Changing a Minibinder Against a CARD Domain-Containing Protein

The target is a CARD domain-containing protein from Tylenchina.

Target sequence: MTPNPNGVPPSRSLADIRAEQAGNLEQLRSRLVNVDPRDLVPLLVARHVLNTGDMALVYSQEQPSDQLDKLICLLKTKNHWLGPLTDALIRNGHGSVAEELMRISSARTPKVV

Starting binder sequence: SEEERERIREAYEEIFRHFRRTMRRILRNLEEEYERARRRGDDEELARALRREIRELRRNGREAFRDLERELERLLRQ

All structures and binding effects described here were predicted by computer, and none was measured.

The first candidate carried A11F, in the binder's first helix, where alanine had made no steady contact with the target. The modelled interface improved. F11 packed against the target's A56, Y59 and S60, suggesting that the large aromatic ring covered a surface that a methyl group could not reach. This design became the reference, the running best on which further changes were made.

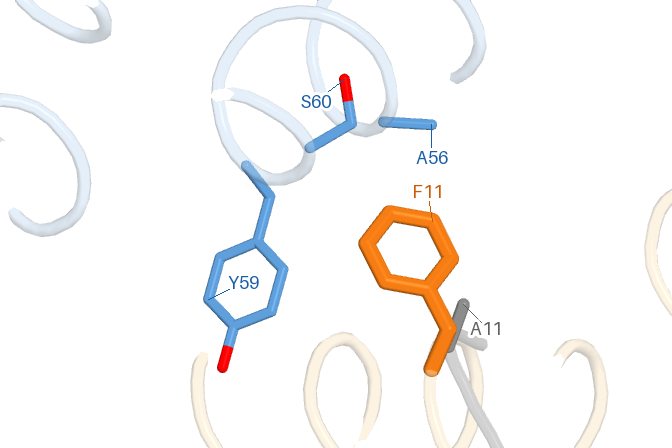
A11F is shown near the target's A56, Y59 and S60, with the old side chain in gray, the new one in orange and target residues in blue. Only one of the repeated predictions is pictured each time, with dashes for its possible hydrogen bonds; the description keeps to bonds found in a majority of the models.

Next came I15V+T22V, both in the first helix. I15 had rested on the target's M55, A56 and Y59, and T22 on its P42. The candidate came out ahead in the prediction. V15 kept M55 and Y59 but let go of A56, while V22 touched D39 as well as P42. Replacing threonine's hydroxyl with a methyl may have suited the nonpolar proline ring, though neither change was tested alone. Both were carried forward.

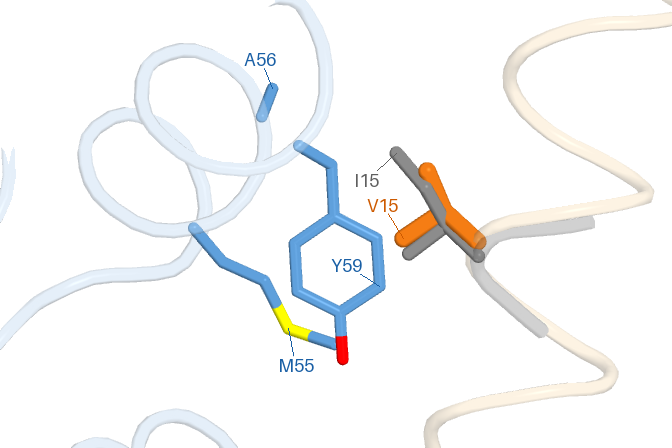
I15V is shown with the target's M55, A56 and Y59.

I26L+L30D+E53Y involved both helices. I26 and L30 had packed against the target's R91, and E53, in the second helix, had formed salt bridges with R47 and R91. Predicted affinity decreased, so the reference stayed. L26 added the target's L43, and Y53 lay against both arginines with hydrogen bonds to D87 and R91. D30 formed a salt bridge with R91, but the binder's E33 lost its own. Trading nonpolar packing at position 30 for a charge may have been the cost.

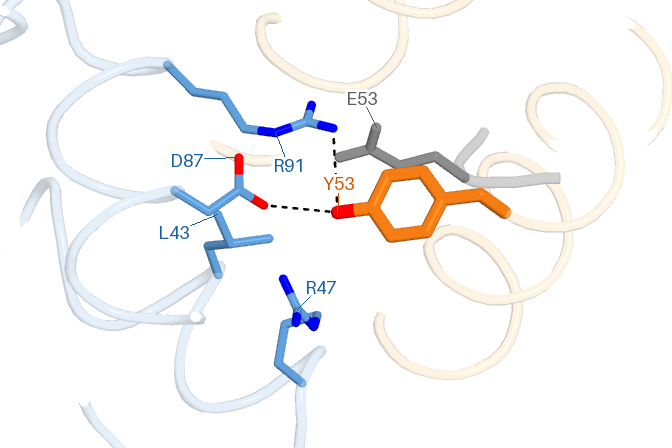
E53Y is shown among the target's L43, R47, D87 and R91.

E33Q neutralized the first-helix glutamate that had paired with the target's R91. Predicted affinity was essentially unchanged, and the change was not kept. Q33 hardly reached the arginine, so the salt bridge appeared to be worth little, as is common where water competes for exposed charges.

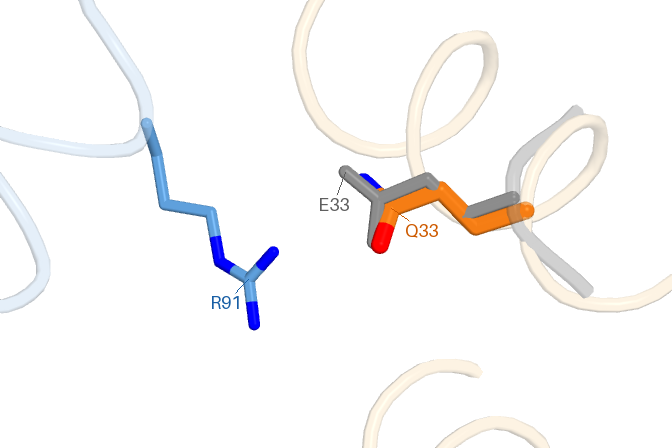
E33Q is shown beside the target's R91.

In N29Q+E53Y+A64T, N29 of the first helix had lacked a steady partner, E53 had paired with the target's R47 and R91, and A64 of the second helix had only grazed V45 and T52. The modelled interface improved, and all three changes entered the reference. The longer Q29 hydrogen-bonded to the backbone of the target's R91, and T64 packed on V45. Y53 lay against R47 and hydrogen-bonded to R47 and D87, plausibly fitting a patch of mixed charge because tyrosine can both donate and accept hydrogen bonds. The binder's I26 also gained the target's L43. Since E53Y had now appeared in both a losing and a winning combination, its own contribution remained uncertain.

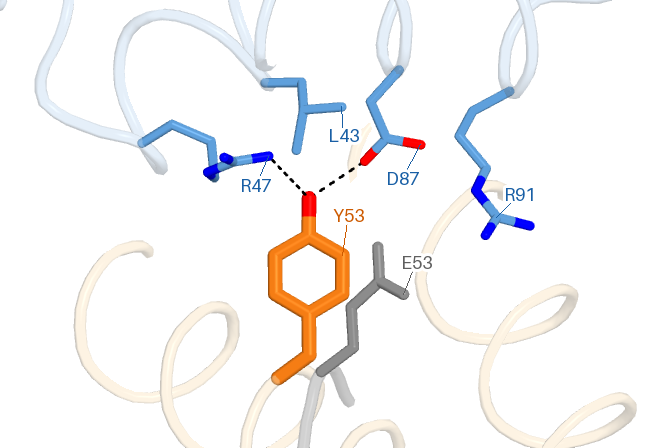
E53Y is shown with the target's L43, R47, D87 and R91.

T64I replaced the threonine that had just settled on the target's V45. The candidate came out level in the prediction, and threonine stayed. I64 reached the target's A46 and T52 in addition to V45, and the binder's N60 gained a hydrogen bond to H48. The wider contact brought no evident benefit.

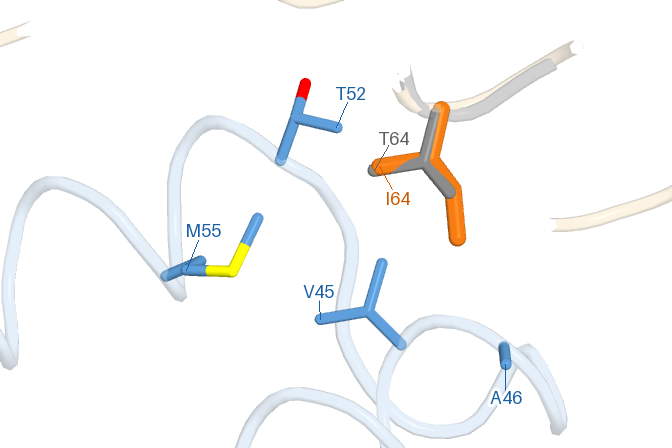
T64I is shown near the target's V45, A46, T52 and M55.

The following candidate was F11Y+E33A+L68V. F11 had covered the target's A56, Y59 and S60, E33 had paired with R91, and L68 in the second helix had packed on T52 and M55. The modelled interface deteriorated, and the changes were dropped. Y11 kept the ring's contacts and added hydrogen bonds to the backbone of A56 and S60, while A33 had no steady partner and V68 retained only T52. Given how little E33Q had mattered, the lost packing on M55 was a plausible cause, though a penalty for tyrosine's hydroxyl could not be excluded.

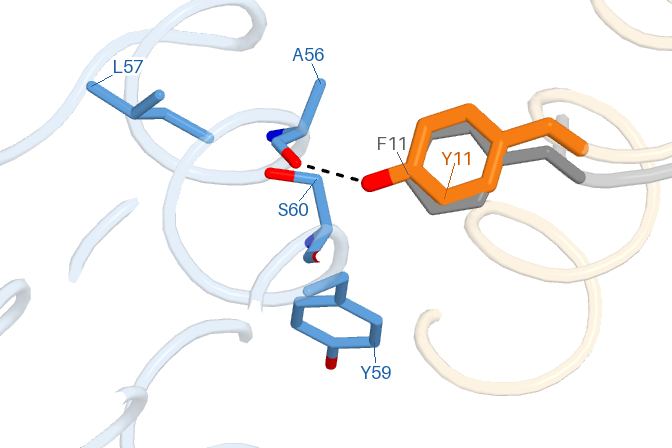
F11Y is shown against the target's A56, L57, Y59 and S60.

L30E+L68M exchanged two leucines, the first of which had lain on the target's R91 and the second on T52 and M55. This candidate came out behind in the prediction. M68 preserved the same contacts. E30 packed on R91 and formed a salt bridge with it, but also sat close to the target's negatively charged D87. Repulsion may have outweighed the new pairing, and the flexibility of methionine may have cost something too.

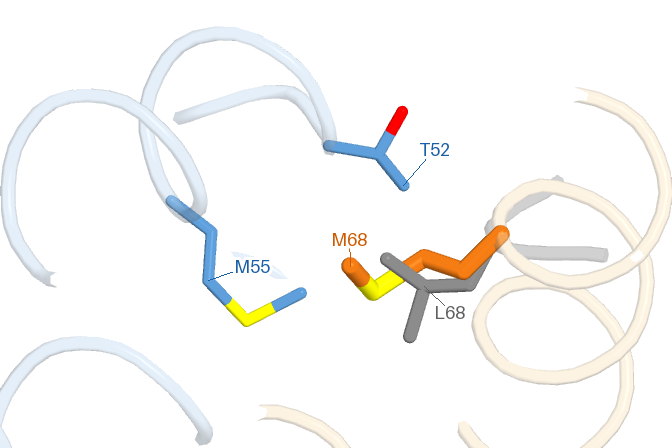
L68M is shown beside the target's T52 and M55.

L30I altered only the branching of the side chain resting on the target's R91. Predicted affinity held steady, and leucine remained in the reference. I30 packed on the same arginine, whose hydrocarbon stem seemed to accept either aliphatic shape.

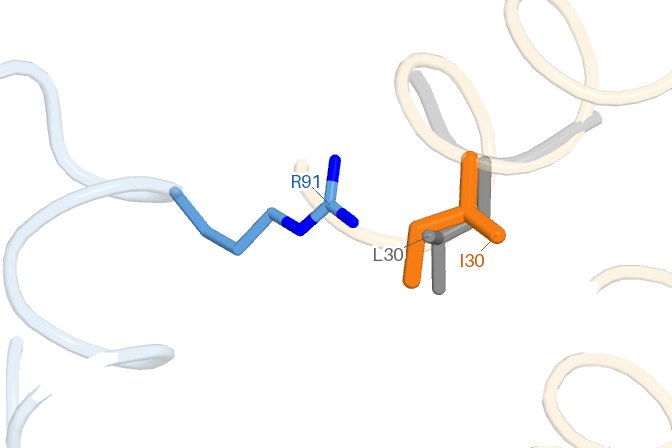
L30I is shown next to the target's R91.

M23Y+I26Y put two aromatic rings into the first helix, where M23 had packed on the target's P42 and A46, and I26 on L43 and R91. Predicted affinity decreased sharply. Y26 kept those partners and added packing and a hydrogen bond with N92, but Y23 only brushed P42 and A46, and the binder's H18 lost its hydrogen bond to the target's D39. The rigid rings were probably too bulky for spaces that aliphatic side chains had filled well.

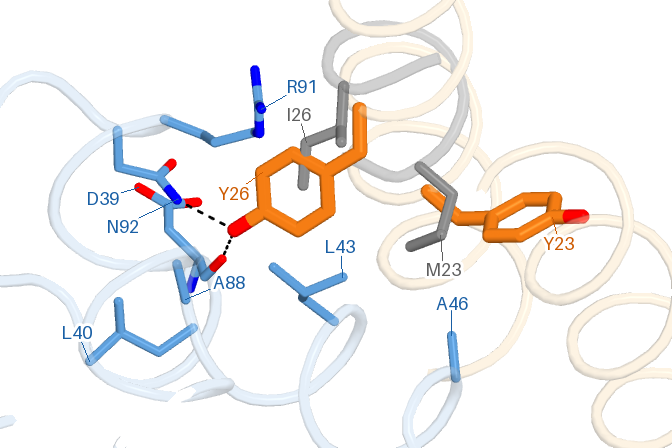
I26Y and M23Y are shown with the target's D39, L40, L43, A46, A88, R91 and N92.

With H18N+E33F, the changes fell at well-separated points on the first helix. H18 had packed on the target's R38 and Y59 and hydrogen-bonded to D39 and the R38 backbone, while E33 had paired with R91. The modelled interface was about as good as before, and the reference stood. N18 kept the backbone bond and both packed on and hydrogen-bonded to Y59, whereas F33 scarcely touched R91. The binder's R25 gained a salt bridge with the target's D39, perhaps offsetting the lost histidine bond.

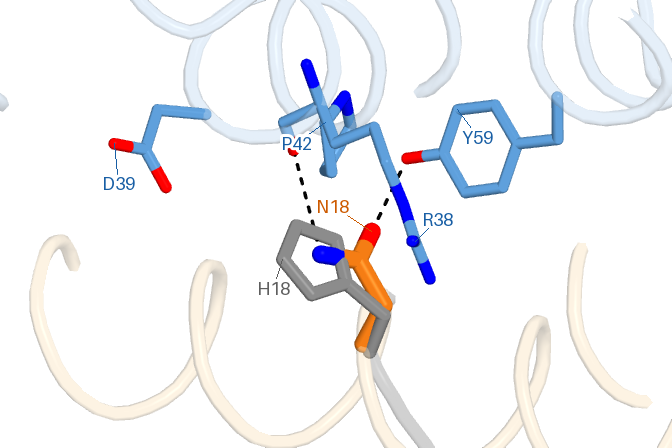
H18N is shown among the target's R38, D39, P42 and Y59.

V15Y+I26Y enlarged the valine on the target's M55 and Y59 and the isoleucine on its L43 and R91. The candidate came out far behind in the prediction. The binder could not be placed reliably on the target, so no new contacts could be read. Crowding was a reasonable guess, particularly as both candidates carrying Y26 had fared badly.

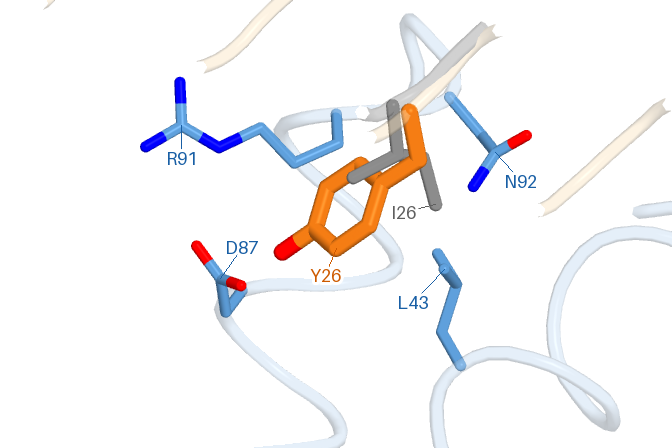
I26Y is shown with the target's L43, D87, R91 and N92.

F19L shrank a first-helix residue that had packed on the target's P42 and M55. Predicted affinity showed no clear change, and phenylalanine stayed. L19 held both contacts, with some gains and losses among other binder residues. The site apparently needed a nonpolar side chain but not necessarily a ring.

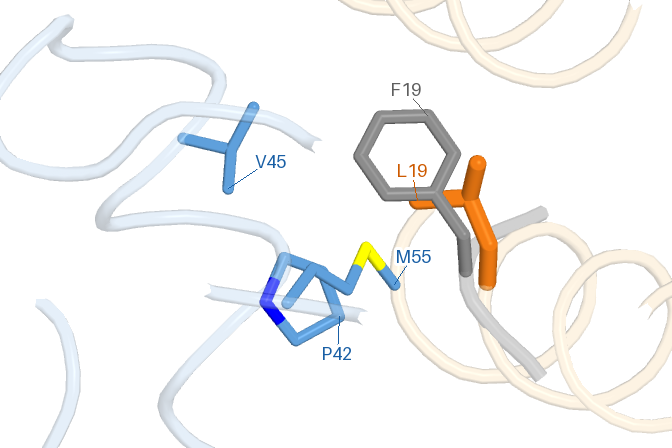
F19L is shown near the target's P42, V45 and M55.

Another candidate combined I26L+L57Q+D67N. I26 had touched the target's L43 and R91, while in the second helix L57 had packed on L43 and D67 on T52. The modelled interface deteriorated greatly. L26 kept its partners, but Q57 left L43 and only skimmed A46 and R47, and N67 almost lost touch with T52. The binder's M23, L30 and Y53 also shed packing contacts. Putting a polar amide in place of a leucine-to-leucine contact was the likeliest problem, although it was not isolated.

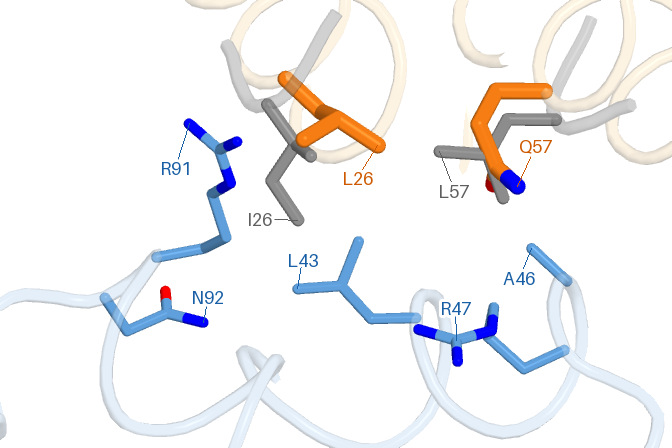
I26L and L57Q are shown with the target's L43, A46, R47, R91 and N92.

L57I+N60I+T64L changed successive turns of the second helix. L57 had packed on the target's L43, N60 had lain against A46 and hydrogen-bonded to its backbone, and T64 had touched V45. A large decrease in predicted affinity followed. I60 and L64 still packed on A46 and V45, but the backbone bond was gone and I57 was nearly out of reach of L43. Greater hydrophobicity apparently could not replace leucine's reach and asparagine's hydrogen bond.

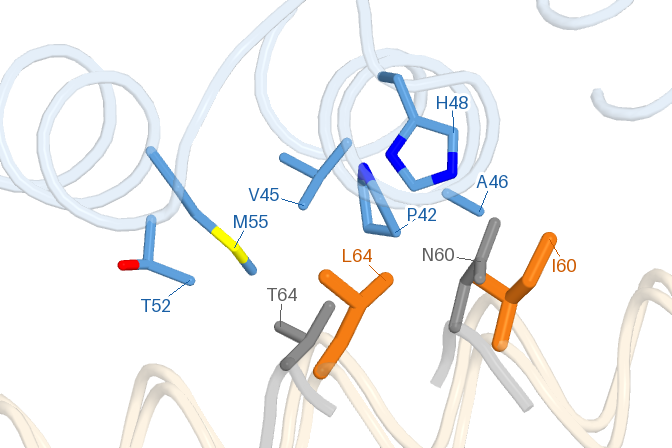
T64L and N60I are shown beside the target's P42, V45, A46, H48, T52 and M55.

In H18K+L30K+N60W, H18 had engaged the target's R38, D39 and Y59, L30 had rested on R91, and N60 had bonded to the A46 backbone. The prediction put this candidate far behind, and it yielded no trustworthy binding position. Lysines near the target's R38 and R91 could have been repelled, and tryptophan could have been too large beside A46, but there were no contacts to support either idea.

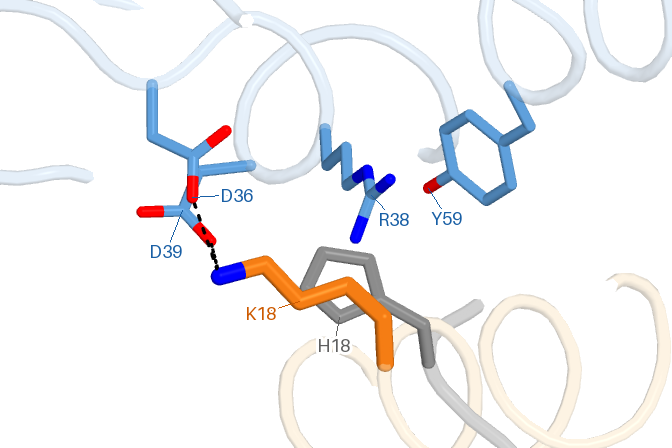
H18K is shown with the target's D36, R38, D39 and Y59.

F11P+F19W+R25Q lay entirely in the first helix. F11 had covered the target's A56, Y59 and S60, F19 had packed on P42 and M55, and R25 had hydrogen-bonded to N92. Predicted affinity decreased steeply. W19 spread onto V45 and A46 as well, but P11 made no steady contact and Q25 gave up N92, merely grazing R91. Losing the ring that had helped in the first candidate probably mattered, as may proline's tendency to break helices.

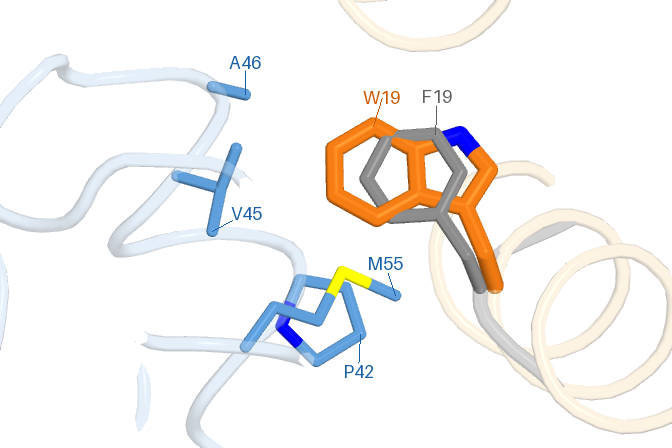
F19W is shown against the target's P42, V45, A46 and M55.

The best design overall was therefore the reference carrying A11F+I15V+T22V+N29Q+E53Y+A64T. It came out far ahead of the starting binder in the prediction, with a confidently modelled interface.

Final binder sequence: SEEERERIREFYEEVFRHFRRVMRRILRQLEEEYERARRRGDDEELARALRRYIRELRRNGRETFRDLERELERLLRQ

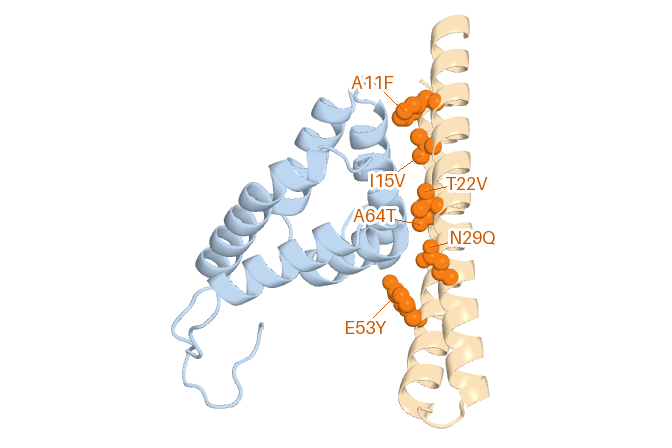
The whole final complex is shown with the target in pale blue, the binder in pale orange and the side chains that differ from the start as orange spheres.

Taken together, the predictions favored closely fitted nonpolar packing, supported by well-placed hydrogen bonds. Phenylalanine at binder position 11, over the target's A56, Y59 and S60, was the only gain traced to a single change. Around the target's P42, L43, A46 and M55, the preferred set was valine at 15 and 22, phenylalanine or leucine at 19, methionine at 23, isoleucine at 26 and leucine at 57 and 68. Position 30 accepted leucine or isoleucine against R91, and position 64 threonine or isoleucine against V45.

For polar contacts, the predictions favored histidine or asparagine at binder position 18, Q29 and N60, all reaching the target's backbone, along with R25 toward the target's N92 and Y53 toward its R47 and D87. The salt bridge from binder position 33 appeared dispensable. The changes to avoid, all judged in combinations, were a charge at 30, tyrosine at 15, 23 or 26, proline at 11, and substitutions that gave up the packing of L57 or L68 or the backbone bond of N60.